The starting design was a 64-residue, three-helix minibinder modelled against a bifunctional deaminase-reductase domain-containing protein. No binding was measured, and all structures and effects described here were computed.

Target sequence: MSNKVVLYIAMSLDGYIARKDGSVDWLFDVEGDGGDNGYAAFYQTIGTVVMGRTTYEDVLKLSEDFPYADRPTYVLSRSEQPPAPHVQFTTEPVESLIPHLQQASDADVWIVGGGQVVQAVMEKRLLHEIEVAIIPKILGEGIPLFPEGIVPSNLKMMGTQTLGQIISIRYQVQI

Starting binder sequence: MSEFEKQFNRIYNYLKENGMSEENLEFIKKKFEKYKKGGDEERIESFLFLLIPLALFWLSAKRQ

Here is the predicted structure of the unmutated complex.
Amino acid sequence: MSNKVVLYIAMSLDGYIARKDGSVDWLFDVEGDGGDNGYAAFYQTIGTVVMGRTTYEDVLKLSEDFPYADRPTYVLSRSEQPPAPHVQFTTEPVESLIPHLQQASDADVWIVGGGQVVQAVMEKRLLHEIEVAIIPKILGEGIPLFPEGIVPSNLKMMGTQTLGQIISIRYQVQI
Amino acid sequence: MSEFEKQFNRIYNYLKENGMSEENLEFIKKKFEKYKKGGDEERIESFLFLLIPLALFWLSAKRQ
């Protein structure tokens, strides 16, 4: 089987990824498993990393050493960019790029973000798996993970993991 | 300053510069200090590794 295109994300019990003002304060006050909430194990399943240009710039600001240096990393940009360490810039649209990376990658392809890249991948039906951490909060309103008007999809549960007060679920997206 | 403290401060300061509230910054700092006091380098490293994608998630959500 081909490698999966995966999203790794957190949301409230009622389906929001952020409060209306963009705040995610609710993610930082929950007790997880006392470690990395399974992130290292997730990262070990990844063969290729994909991110947008703004997210790439944030990574450089957040860490002096590129955290994904041990994986091929592709940065989507609207314009050609000079070469940089650890990454390959591309102007290729996601509907062409992502299937190519699936075939070429040694393992799954991780869509890191930002929001525009995630939205594009979802809209083009290129997403195969969602690993979602459900935070034990009801936000009541906010920015939804799945906005109104998204094409309905069935999900198949592939596994679960308890991480303290957090439930992590892997869902396969049925096409 | 230890390499862990340098990495944490880099993340903390970037989040602050991008408008993360004092309450959230204090919460993140208290978590980091708790792991530091535990003295377990593997736990500290794991927390910092996780904090990067959490910070990326926050920055992305803020810009929507």

The binder's third helix supplied most of the interface. Its largely hydrophobic stretch from F49 to L59 lay against target residues including I9, V24, F28, Y39, L62 and P67, while its R63 reached target D58. From the first helix, Q7, R10, I11 and Y14 met the target between D58 and E64. The second helix touched target D25, F28 and G34. This design served as the current lead until a mutation improved on it.

In the first round, R63Q was predicted to weaken binding greatly. The arginine, late in the third helix, had formed a salt bridge with target D58 and packed against target T54. Glutamine, shorter and uncharged, only grazed them. Losing the charge pair probably accounted for much of the decline, and arginine was retained.

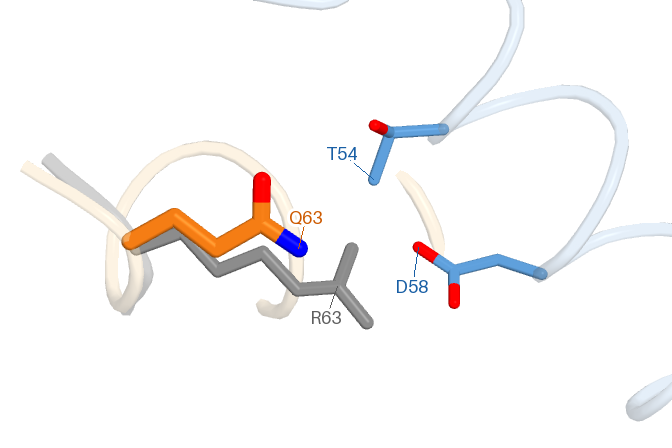
R63Q beside target T54 and D58, with the old side chain in gray, the new one in orange and target residues in blue. Each close-up shows one of several predicted models, with close polar atoms joined by dashes; the text goes by what most predictions agree on, which may be fewer bonds.

As a variant of the current lead, R10Y/I52S/L59V was modelled as a much weaker binder. R10 had hydrogen-bonded to the backbone of target L60 and K61, while I52 and L59 had rested on target P67 and D58, respectively. The mutations removed a long, charged hydrogen-bond donor and shrank both hydrophobic side chains. The variant could not be placed reliably on the target, leaving their individual effects unresolved.

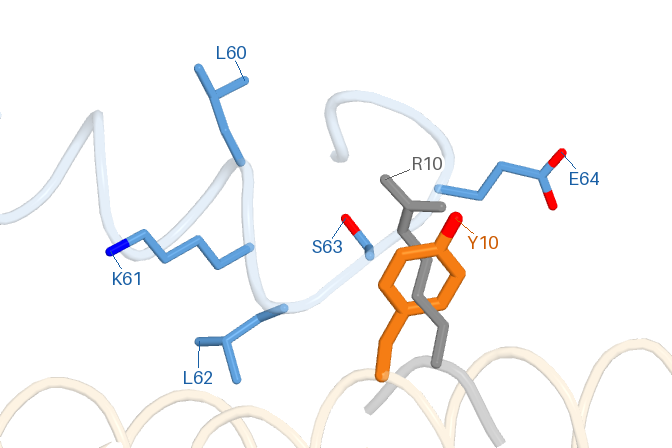
R10Y with target L60, K61, L62, S63 and E64.

The next mutation, L56V, probably made a worse binder, according to the prediction. From the third helix, leucine had reached target T55, D58, V59 and L62, whereas valine reached only T55. A new hydrogen bond from binder S46 to target D36 did not make up the difference. Valine preserved the hydrophobic character but appeared too short to fill the site.

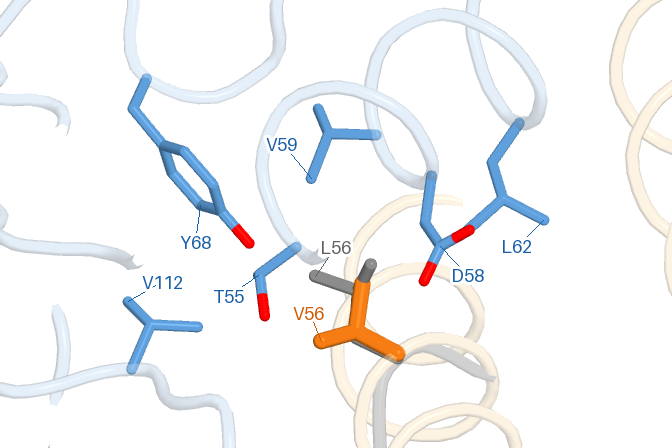
L56V among target T55, D58, V59, L62, Y68 and V112.

With R43Q, binding was expected to stay about level with the current lead. Arginine at this third-helix position had hydrogen-bonded to the backbone of target G34, and glutamine did the same. A neutral amide can donate to a backbone carbonyl, so the positive charge seemed dispensable. With no clear gain, the mutation was not carried forward.

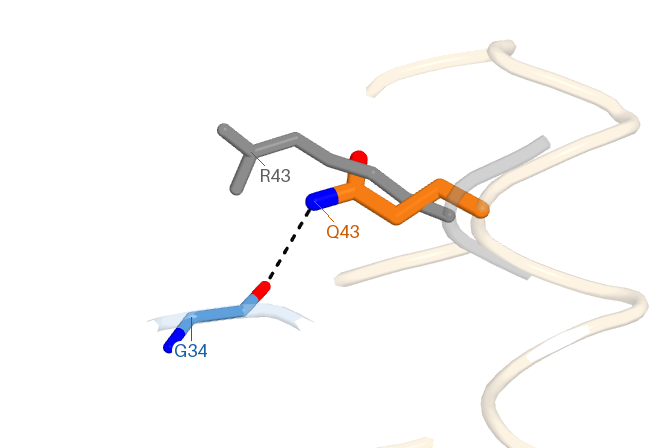
R43Q next to target G34.

I11F was predicted to weaken binding severely. The isoleucine, in the first helix, had packed against target L62, and with phenylalanine the model found no dependable arrangement of the complex. The larger, rigid ring may have crowded the interface or the binder's own helices, although there were no reliable new contacts to show this.

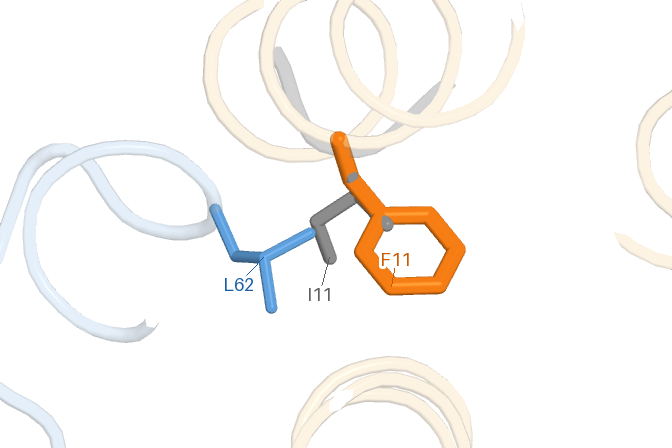
I11F next to target L62.

Compared with the current lead, L56Q was a far weaker binder in the model. Glutamine kept the contact with target V59 and both packed against and hydrogen-bonded to target Y68, but it gave up leucine's packing on target T55, D58 and L62. Together with the valine result, this suggested that binder position 56 needed both leucine's reach and its nonpolar surface.

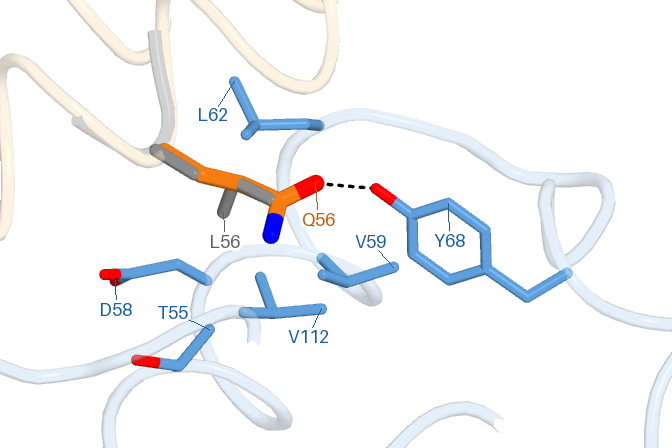
L56Q surrounded by target T55, D58, V59, L62, Y68 and V112.

The prediction marked R43E/I52A/F57L as probably a much worse binder. Within the third helix, glutamate lost the hydrogen bond to target G34, alanine lost the packing on target P67, and leucine kept target I9 and I17 but no longer reached target V24 or L27. Elsewhere, binder Q7 lost its hydrogen bonds, and binder E3 came close to the like-charged target E64. Reduced hydrophobic filling and charge repulsion were plausible causes, but no single mutation could be held responsible.

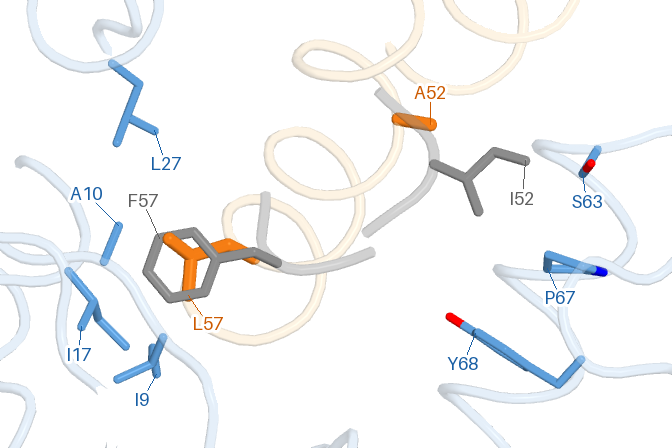
F57L and I52A with target residues including I9, I17, L27 and P67.

Once L59N was introduced, binding was expected to fall far below that of the current lead. Leucine had packed against target D58, which asparagine scarcely touched, and binder R63 also slipped off target T54. Even beside an acidic residue, this position apparently served better as a nonpolar packing surface. Asparagine's poor helix propensity may have added to the cost.

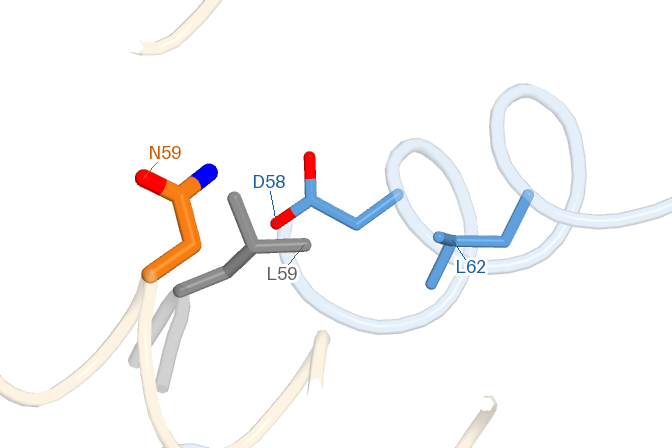
L59N near target D58 and L62.

Q7F was predicted to have little effect on binding. The first-helix glutamine had hydrogen-bonded to target S63 and to the backbone of target L62. Phenylalanine could make neither bond but still lay against S63. Those bonds were perhaps worth little, or were offset by the ring's packing. The current lead kept its glutamine.

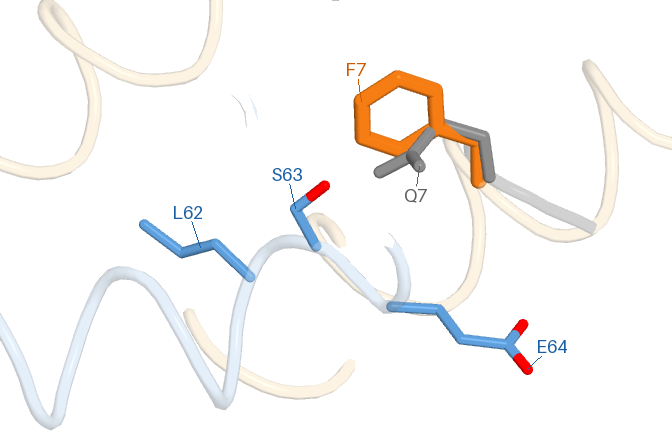
Q7F beside target L62, S63 and E64.

As a variant of the current lead, N24T was modelled as a stronger binder. Asparagine, in the second helix, had packed against target D25. Threonine kept that contact and added target F28, whose ring plausibly suited its methyl group. The gain came even though binder Y35 and S46 lost their packing on target G34 and D36. This variant became the current lead.

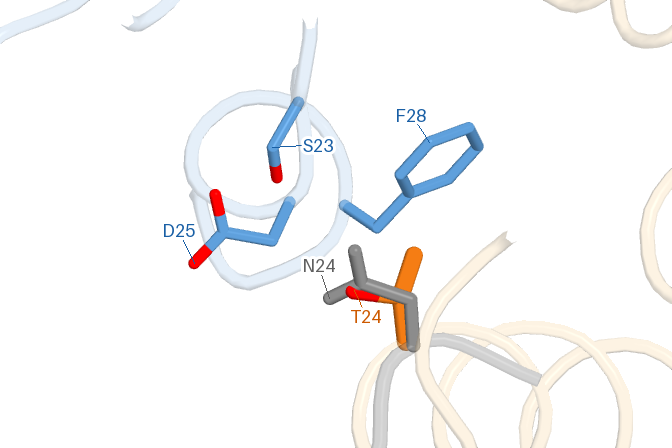
N24T with target S23, D25 and F28.

A61E was probably a much worse binder, as judged by the model. The third-helix alanine had sat at the edge of contact with target A18, G22 and I143. Glutamate extended against target I17, A18 and V24, placing a carboxylate among nonpolar side chains with no salt bridge. The cost of shielding that charge from water likely outweighed the added packing, and alanine was kept.

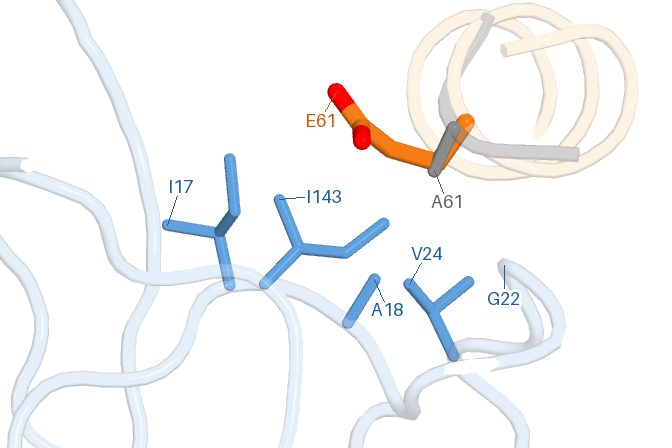
A61E among target I17, A18, G22, V24 and I143.

With A55L/W58E/L59M, binding was expected to decrease sharply relative to the current lead. These neighbouring third-helix positions had packed against the target through A55 on L62, W58 on S23 and V24, and L59 on D58. No trustworthy complex emerged for the variant. Crowding at position 55, a charge replacing the aromatic ring at 58, or a more flexible side chain at 59 could each have contributed.

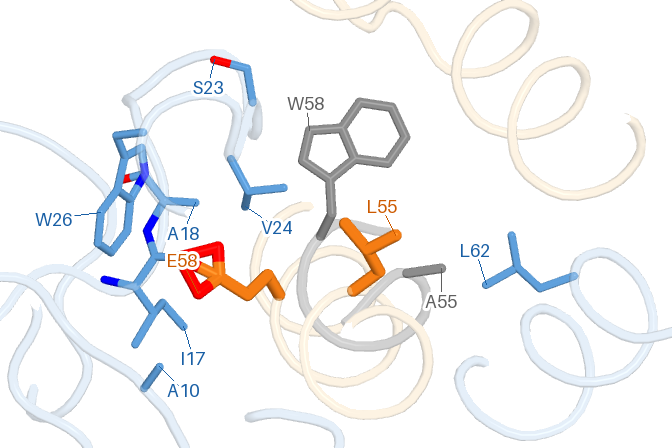
W58E and A55L with target residues including S23, V24 and L62.

R10W was predicted to weaken binding substantially. Tryptophan still packed against target S63 and E64, but it lost arginine's contacts with target K61 and L62 and the hydrogen bonds to the backbone of L60 and K61. Carbonyls at the end of a helix, as here, are good partners for a positively charged donor, and an aromatic ring seemed a poor substitute. The earlier variant containing R10Y was consistent with this reading, although it carried other mutations.

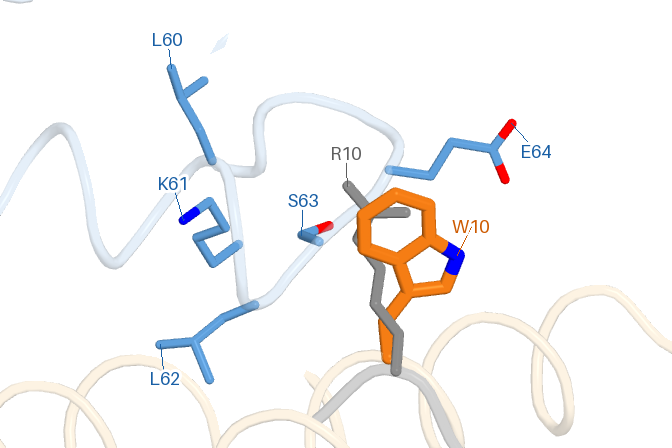
R10W alongside target L60, K61, L62, S63 and E64.

Relative to the current lead, F49E was a roughly equal binder in the model. The third-helix phenylalanine had packed against target Y39 and Y43, and glutamate retained only Y39. Meanwhile, binder Y35 and S46 regained their packing on target G34 and D36, and Y35 hydrogen-bonded to the backbone of target G35. Position 49 may have been exposed enough to accommodate a charge, but the mutation was not adopted.

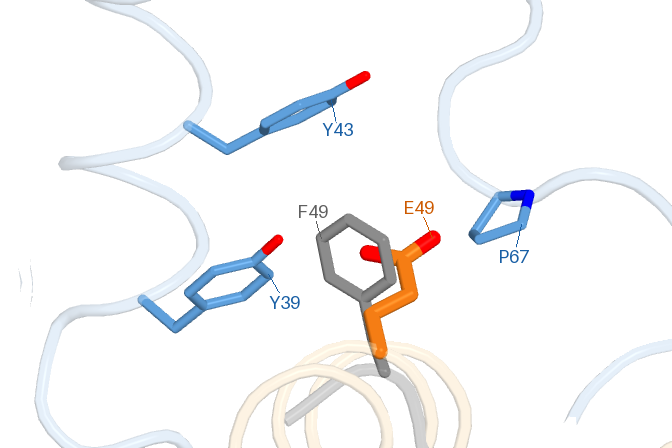
F49E near target Y39, Y43 and P67.

The model rated F27L as probably a better binder. At this second-helix position, leucine packed against target F28 and D29, just as phenylalanine had. Binder Y35 and S46 gained contacts with target G34, G35 and D36, but the same gains had accompanied the neutral F49E, so the contacts did not explain the improvement. The smaller side chain may simply have fitted more easily. F27L joined N24T in the current lead.

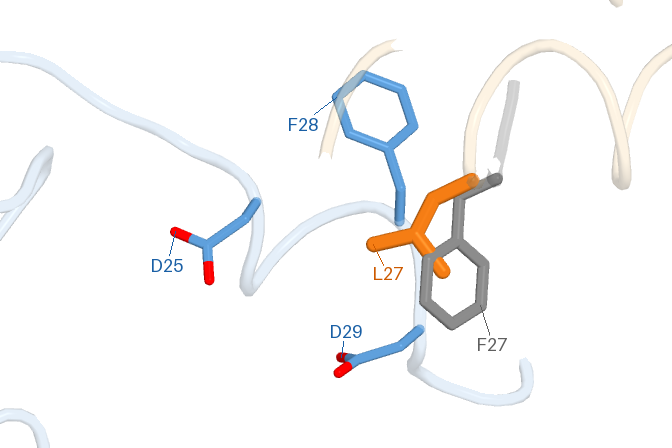
F27L against target D25, F28 and D29.

Once T24D/Y35T/P53V was introduced, binding was expected to increase relative to the current lead. Aspartate exchanged threonine's packing on target D25 and F28 for target S23 and V24, and hydrogen-bonded to the V24 backbone. Threonine at 35 made no lasting contact, giving up tyrosine's hold on target G34 and G35. Valine packed against target Y39 and W110, as proline had, while restoring a backbone amide hydrogen that may have steadied the third helix. Elsewhere in the binder, M20 met target V24, S46 hydrogen-bonded to target D36, L27 left target F28 and D29, and R43 lost its hydrogen bond. The mutations were adopted together, and their contributions could not be separated.

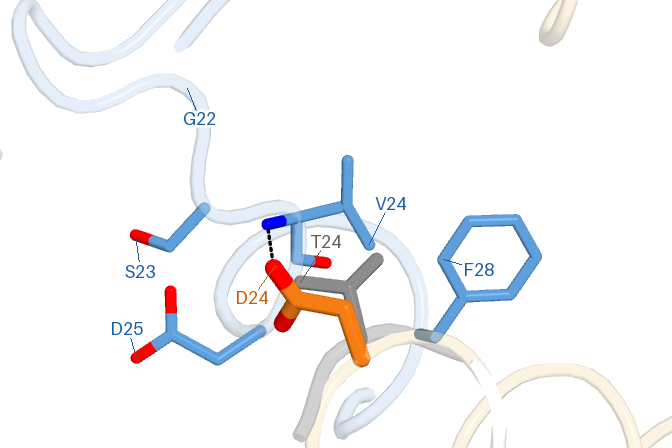
T24D with target G22, S23, V24, D25 and F28.

This variant was the best design overall. It differed from the start by N24D/F27L/Y35T/P53V and was predicted to bind far better, with a confidently modelled interface.

Final binder sequence: MSEFEKQFNRIYNYLKENGMSEEDLELIKKKFEKTKKGGDEERIESFLFLLIVLALFWLSAKRQ

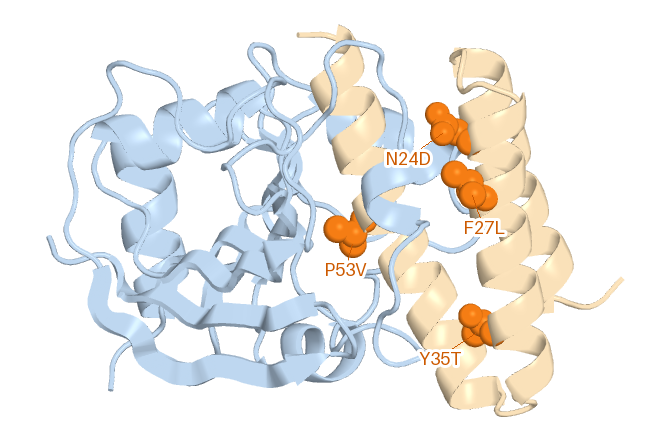
The final complex, with the target in pale blue, the binder in pale orange and side chains that differ from the start as orange spheres.

Taken together, the predictions favored a binder with a closely fitted hydrophobic third helix flanked by positive charges. The best-supported choices were leucine at binder position 56 against target T55, V59 and L62, leucine at 59 against target D58, and isoleucine at 11 against target L62. Arginines were preferred at 10, for the backbone of target L60 and K61, and at 63, for the charge of target D58. Binder I52, A55, F57 and W58 also lined the interface but were changed only in combination.

The predictions disfavored shortening L56, making position 56 or 59 polar, placing aromatic rings at 10 or 11, removing the charge at 63, and replacing the small A61 with glutamate. Binder positions 7, 43 and 49 each tolerated a single substitution. The gains came along the target surface from S23 to D29, where the model favored leucine at binder position 27 and a short polar side chain at 24, first threonine and then aspartate in combination with T35 and V53.